Target, the bacterial flagellar protein FlgN: MNNPTSLQEDFSALLQSEIDESRRLLDILLREHKLLQGASSAPLEQLTAEKQQQMAVLETAVVKHNRLLLHLDLQPNREGSEQLLQQLPEADSARQLWEEFEQLIETCQKQNEVNGDILSLNQRQVSQAIDILRGVTTGQKTYGPSGESRPDNHSNSFGKA

Starting design, an 84-residue minibinder: GKEEVKKELREIRRTPGTQELIAAGFALLKQIKDMETDDPEEKEQMMDLVDDFVRDNVQEGEDQSKRLNKIFNLAKTGKAGDDD

Here is the predicted structure of the unmutated complex.
Amino acid sequence: MNNPTSLQEDFSALLQSEIDESRRLLDILLREHKLLQGASSAPLEQLTAEKQQQMAVLETAVVKHNRLLLHLDLQPNREGSEQLLQQLPEADSARQLWEEFEQLIETCQKQNEVNGDILSLNQRQVSQAIDILRGVTTGQKTYGPSGESRPDNHSNSFGKA
Amino acid sequence: GKEEVKKELREIRRTPGTQELIAAGFALLKQIKDMETDDPEEKEQMMDLVDDFVRDNVQEGEDQSKRLNKIFNLAKTGKAGDDD
């Protein structure tokens, strides 16, 4: 069952699946970026659901990839994939798919880092703005006087309404 | 009251664009804060509803981004397979 030609076909199909799902994810990430920049009218709720579903699909494909490597006593990482490629009889096409997948994952990761930085900044700015508006010191909704300064409305210029 | 705030939040959730959604939520929060009331406890509960709504919307996106980064790390390094 582990003949090299059948293994090459199985690995290539797996790589193609990972490529396809990564491309769909990249499309979602690019649409998310437009939403975060205010350049899209699509509902955030809808995009969040699409992203969640596509993340699950890609994760499943990646897990299948890593399980194949483990079944072959290879590391479930890039080194294991490179070692598998060295064992294949006509590795050129499988190697092209592997390189395309790696590039696509890197592209997705870079876009996700951009989007994530915007989201993190937004979360912190929104949290701080809400705390200031409501008169709560940042991260201290459960604080008593342990917040270094007295709760006499001097710290952070907050007053009771 | 609180039911009116919940109705407003349902409309705000459909706002296109993340920045517009956040701005609408903050505007509603400020509107409630500036409201005069005989029931300060209900006013605080109304502010809690808007507060939770805005924070949840920005938190969900950040959580997804972090979870997605773990999927990329799994694909690149096998970090999930290296949990020893």

The site runs along FlgN's helices. The binder's third helix lays nonpolar side chains against target Leu25, Met55, Val62 and Ile105. Its second and third helices meet target Ile130, with acidic side chains pairing with target Arg134, while the loop after its first helix lies near target Ser41. All structures and outcomes here are computed, not measured.

## Step 1: K76F

Binder Lys76, in helix 3, touches target Ile105, forms a salt bridge with Glu106 and hydrogen-bonds to Gln109, but sits near the like-charged Arg78. Where does K76F land relative to the starting design?

Result: On par in predicted binding, so it is not kept. Phe76 contacts target Arg78, Glu102, Ile105 and Glu106, with a backbone hydrogen bond to Arg78. These gains may offset the lost polar bonds.

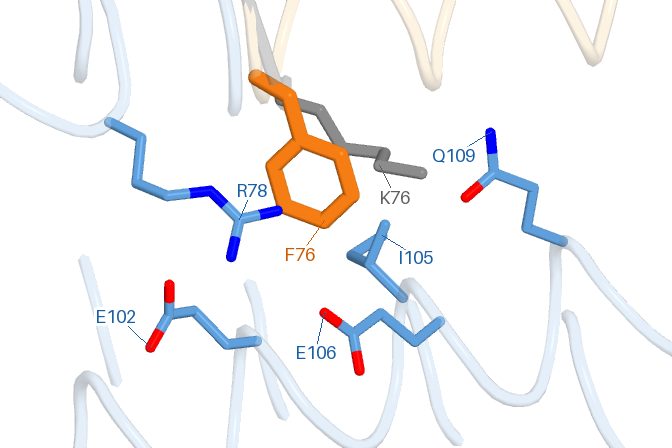
K76F near target Arg78, Ile105 and Glu106, with the old side chain gray, the new one orange and target residues blue. Each close-up shows one of several predicted models, with close polar atoms joined by dashes; only those that persist from model to model count as bonds in the text.

## Step 2: D51I

Binder Asp51, in helix 3, touches target Ile130 and pairs with Arg134 and Lys141. What does D51I do to binding?

Result: Predicted binding is essentially unchanged, and Asp51 stays. Isoleucine rests against target Ile130 and Arg134, while both salt bridges and some neighboring contacts disappear. This charge appears dispensable.

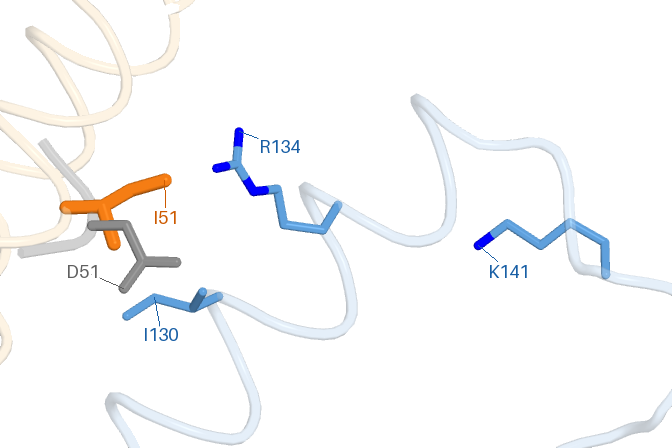
D51I with target Ile130, Arg134 and Lys141.

## Step 3: L74F

Binder Leu74, in helix 3, rests on target Val62. Would you regret ordering L74F?

Result: Not really; modelled binding is about the same, and Leu74 stays. The ring also reaches target Glu59 and Val63, but the wider contact brings no evident benefit.

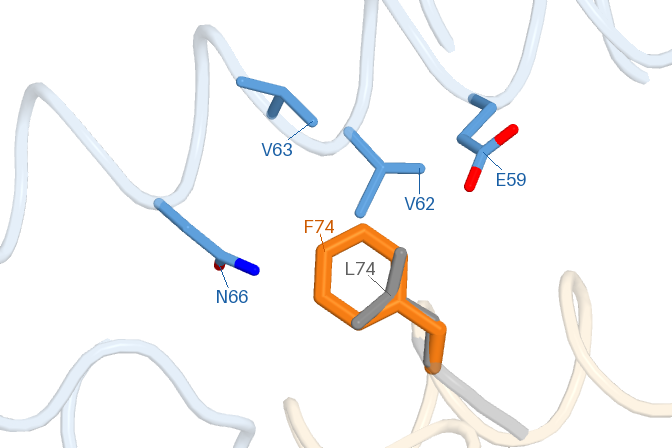
L74F with target Glu59, Val62 and Val63.

## Step 4: F72L

Binder Phe72, in helix 3, nestles among target Leu25, Ile105, Cys108, Gln109 and Asn112. Is F72L affinity-enhancing, affinity-reducing or affinity-neutral?

Result: Neutral in the prediction, so Phe72 stays. Leucine loses target Leu25 and Asn112 but holds the rest, suggesting that a smaller nonpolar side chain suffices.

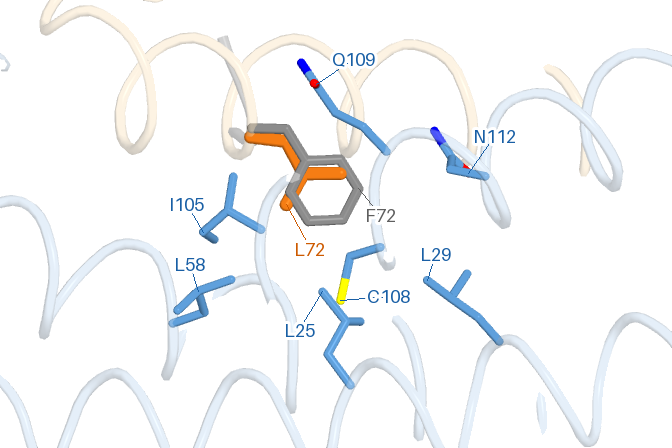
F72L with target Leu25, Ile105, Cys108, Gln109 and Asn112.

## Step 5: P16L

Binder Pro16, in the loop between helices 1 and 2, touches target Ser41. Where does P16L stand against the best design so far?

Result: Far ahead in predicted binding, and it is carried forward. Leu16 makes a backbone-to-backbone hydrogen bond with target Leu44. Nearby, binder Gln19 gains a hydrogen bond to the backbone of target Leu36 and contact with Gly38, and binder Glu20 bonds to target Ser41. Proline restricts the backbone and lacks an amide hydrogen, so its removal may matter more than leucine's side chain.

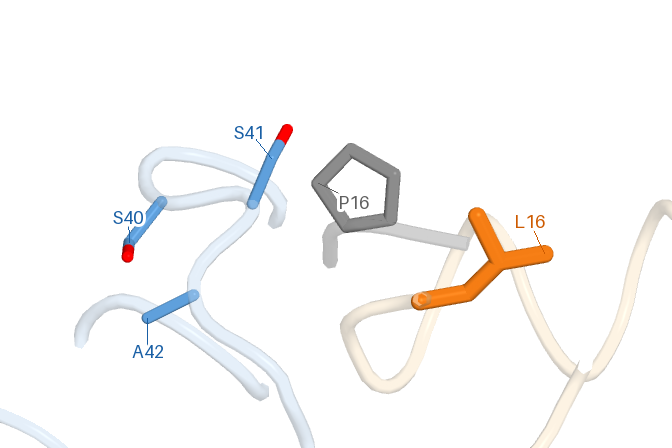
P16L with target Ser40, Ser41 and Ala42.

## Step 6: M47Q

Binder Met47, in helix 3, lies against target Arg134. Would M47Q bind any differently from the best design so far, which now carries Leu16?

Result: Essentially no differently in the model, so Met47 stays. Glutamine keeps that contact, although binder Glu44 loses its salt bridge to target Arg134. The position seems to tolerate a polar side chain.

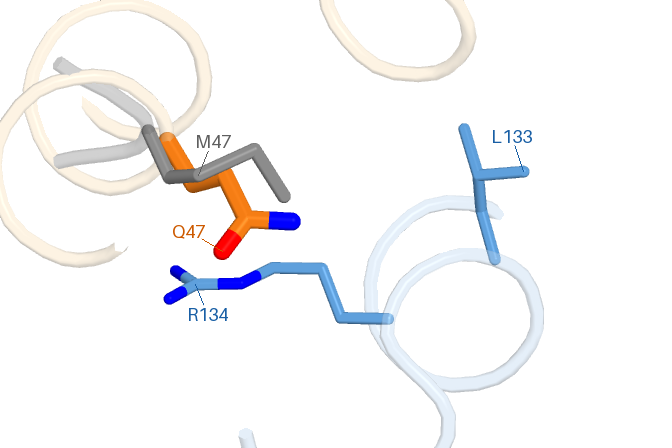
M47Q with target Leu133 and Arg134.

## Step 7: L68T

Binder Leu68, in helix 3, contacts target Leu25, Leu29, Met55 and Asn112. Where does L68T land?

Result: On par in computed binding, and it is not kept. Threonine gives up both target leucines, retains Met55 and Asn112, and adds Lys51. The contacts do not clearly explain why this loss of nonpolar packing is tolerated.

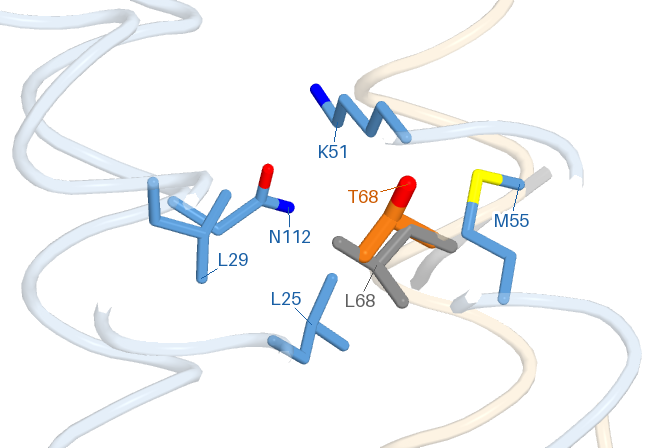
L68T with target Leu25, Leu29, Lys51, Met55 and Asn112.

## Step 8: G61Y

Binder Gly61, in helix 3, only grazes target Lys51 and Leu119. What does G61Y do to binding?

Result: It greatly impairs predicted binding and is dropped. Tyrosine reaches target Glu32, Leu44 and Leu119, but binder Arg13, Glu20 and Val58 lose interactions with target Glu45, Ser41 and Asn122, respectively. The bulky ring probably wedges the surrounding surfaces apart.

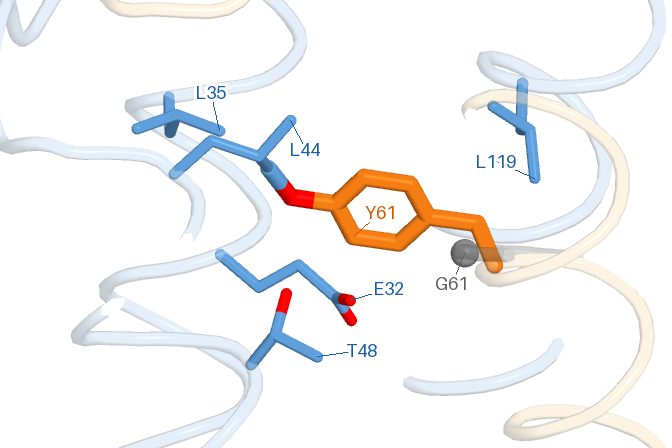
G61Y with target Glu32, Leu44 and Leu119.

## Step 9: R13N

Binder Arg13, in helix 1, forms a salt bridge with target Glu45. Is R13N an order you would regret?

Result: Not really; expected binding is similar, and Arg13 stays. Asparagine still touches target Glu45 without the charge pair, which apparently contributes little.

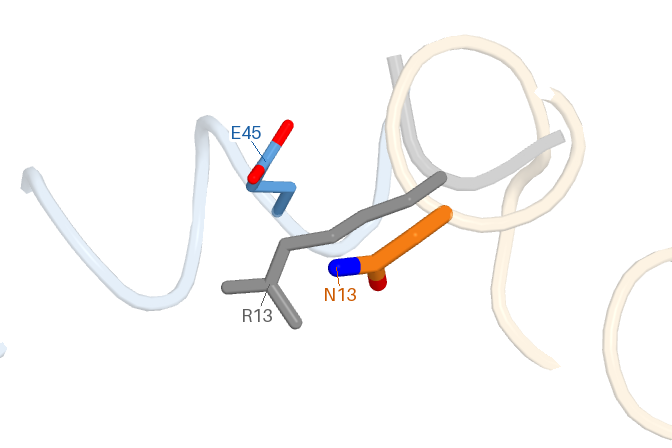
R13N with target Glu45.

## Step 10: F72D

Binder Phe72 still meets target Leu25, Ile105, Cys108, Gln109 and Asn112. Does F72D enhance affinity, reduce it or leave it alone?

Result: It sharply reduces predicted affinity and is dropped. Aspartate retains only target Ile105 and Gln109, hydrogen-bonding to the latter, and binder Glu62 and Gln64 lose hydrogen bonds elsewhere. Since leucine is tolerated, the likely cost is placing a short, charged side chain in a largely nonpolar pocket.

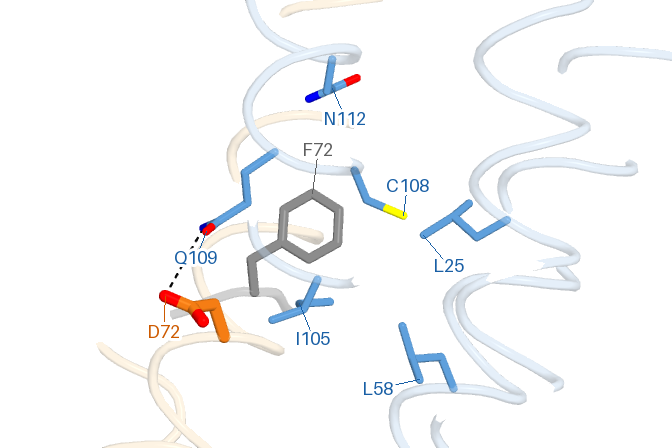
F72D with target Leu25, Ile105, Cys108 and Gln109.

## Step 11: L29F

Binder Leu29, in helix 2, touches target Ile130 and Leu133. Where does L29F stand against the best design so far?

Result: Level with it in predicted binding, and not kept. The ring contacts target Leu133 and Arg134, apparently trading one contact for a comparable one.

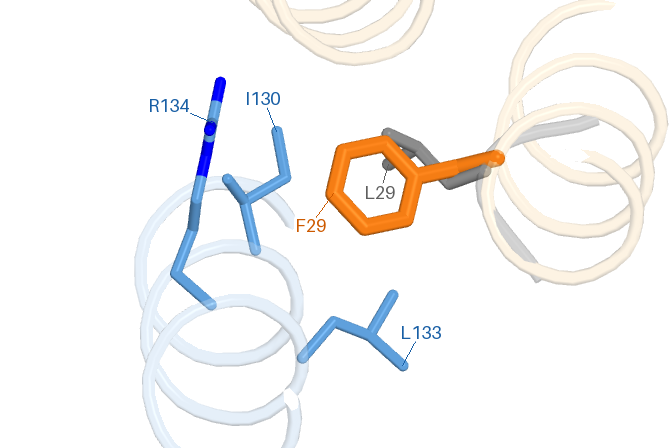
L29F with target Ile130, Leu133 and Arg134.

## Step 12: R67W

Binder Arg67, in helix 3, just brushes target Met55. Would R67W make the design bind any differently?

Result: Not appreciably in the model, so Arg67 stays. Tryptophan lies against target Met55 and Glu59, perhaps too near the interface's edge to matter.

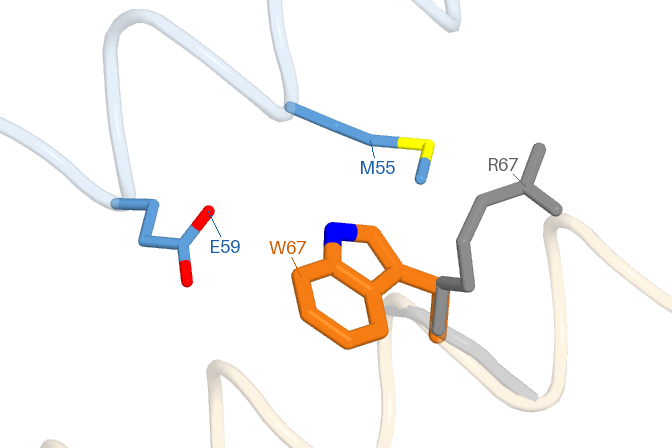
R67W with target Met55 and Glu59.

## Step 13: K79T

Binder Lys79, in the tail after helix 3, makes no lasting contact with the target. Where does K79T land?

Result: On par in predicted binding, and Lys79 stays. Threonine makes no lasting contact either, which probably explains the tie.

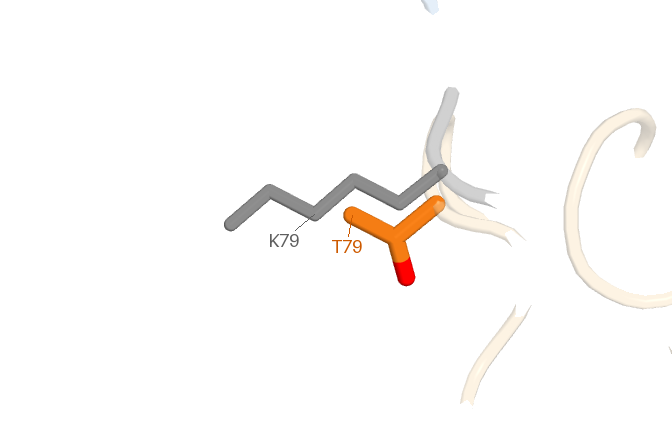
K79T, with no target residue near enough to draw.

## Step 14: R67L

Binder Arg67 has only its glancing contact with target Met55. What does R67L do to binding?

Result: Computed binding is about the same, and the replacement is not kept. Leucine also only skims target Met55. With arginine, tryptophan and leucine alike, this position appears permissive.

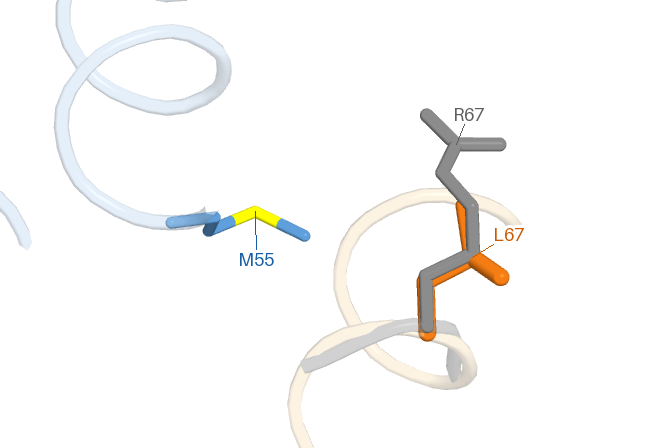
R67L with target Met55.

## Step 15: E20F

Binder Glu20, in helix 2, touches and hydrogen-bonds to target Ser41. Would you regret ordering E20F?

Result: Probably; predicted binding gets worse, so Glu20 stays. Phenylalanine hardly reaches target Gly38 and Ser40. It likely sacrifices the hydrogen bond without finding a nonpolar surface in return.

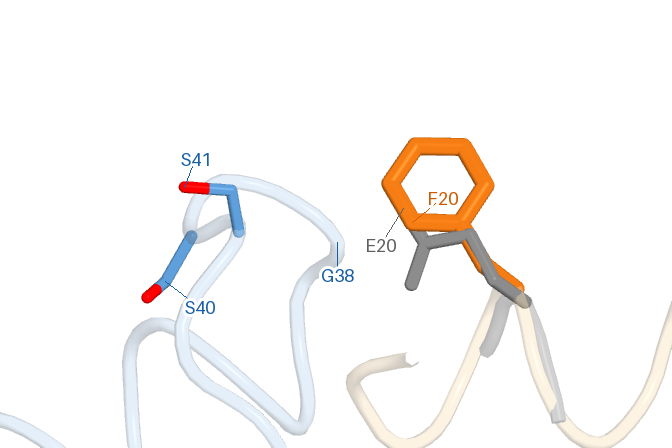
E20F with target Gly38, Ser40 and Ser41.

## Step 16: T18F

Binder Thr18, in helix 2, touches target Leu36. Is T18F affinity-enhancing, affinity-reducing or affinity-neutral?

Result: Affinity-enhancing in the prediction, and it is carried forward. Phe18 contacts target Leu35, Leu36, Leu44, Leu119 and Asn122. Binder Gln19 gains a hydrogen bond to target Asn122, and binder Glu62 meets target Leu119 and Gln123. The ring plausibly fills a leucine-lined hollow that threonine is too small to occupy.

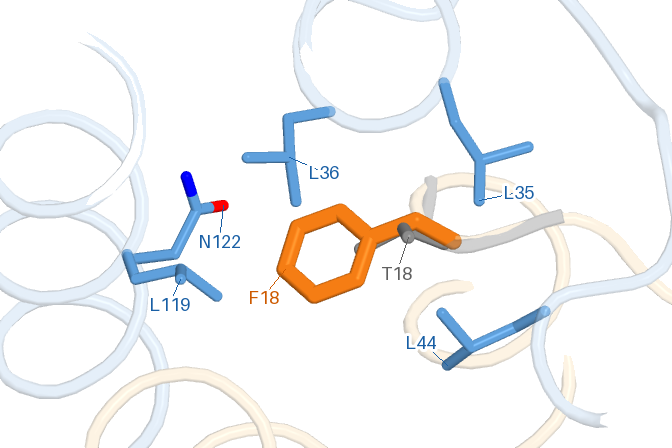
T18F with target Leu35, Leu36, Leu44, Leu119 and Asn122.

## What FlgN wants from a binder

The best design overall carries P16L and T18F and is predicted to bind far better than the start, with a confidently modelled interface.

Its sequence: GKEEVKKELREIRRTLGFQELIAAGFALLKQIKDMETDDPEEKEQMMDLVDDFVRDNVQEGEDQSKRLNKIFNLAKTGKAGDDD

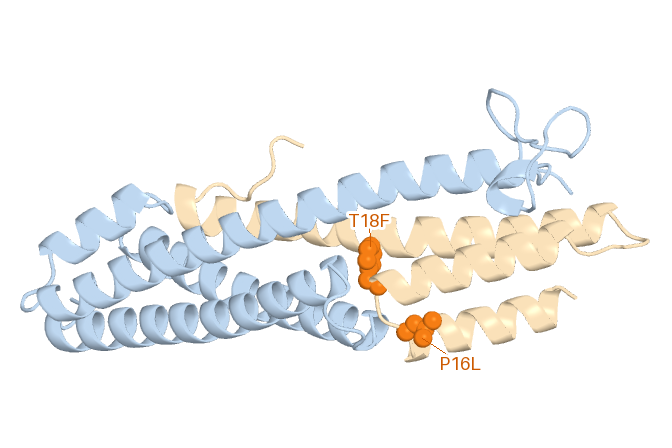
The whole complex, with FlgN pale blue, the binder pale orange, and binder Leu16 and Phe18 as orange spheres.

The predictions favor leucine over proline at binder position 16, probably for backbone bonding, and a large nonpolar ring at 18 against the target's leucine cluster. They also favor a hydrogen-bonding side chain at 20 facing target Ser41, glycine over tyrosine at 61, and a nonpolar side chain, phenylalanine or leucine, at 72.

Binder positions 13, 29, 47, 51, 67, 68, 74, 76 and 79 tolerate the single replacements tried, with no predicted gain even where contacts grow. The predictions argue against proline at 16, an aromatic ring at 20, bulk at 61 and a negative charge at 72.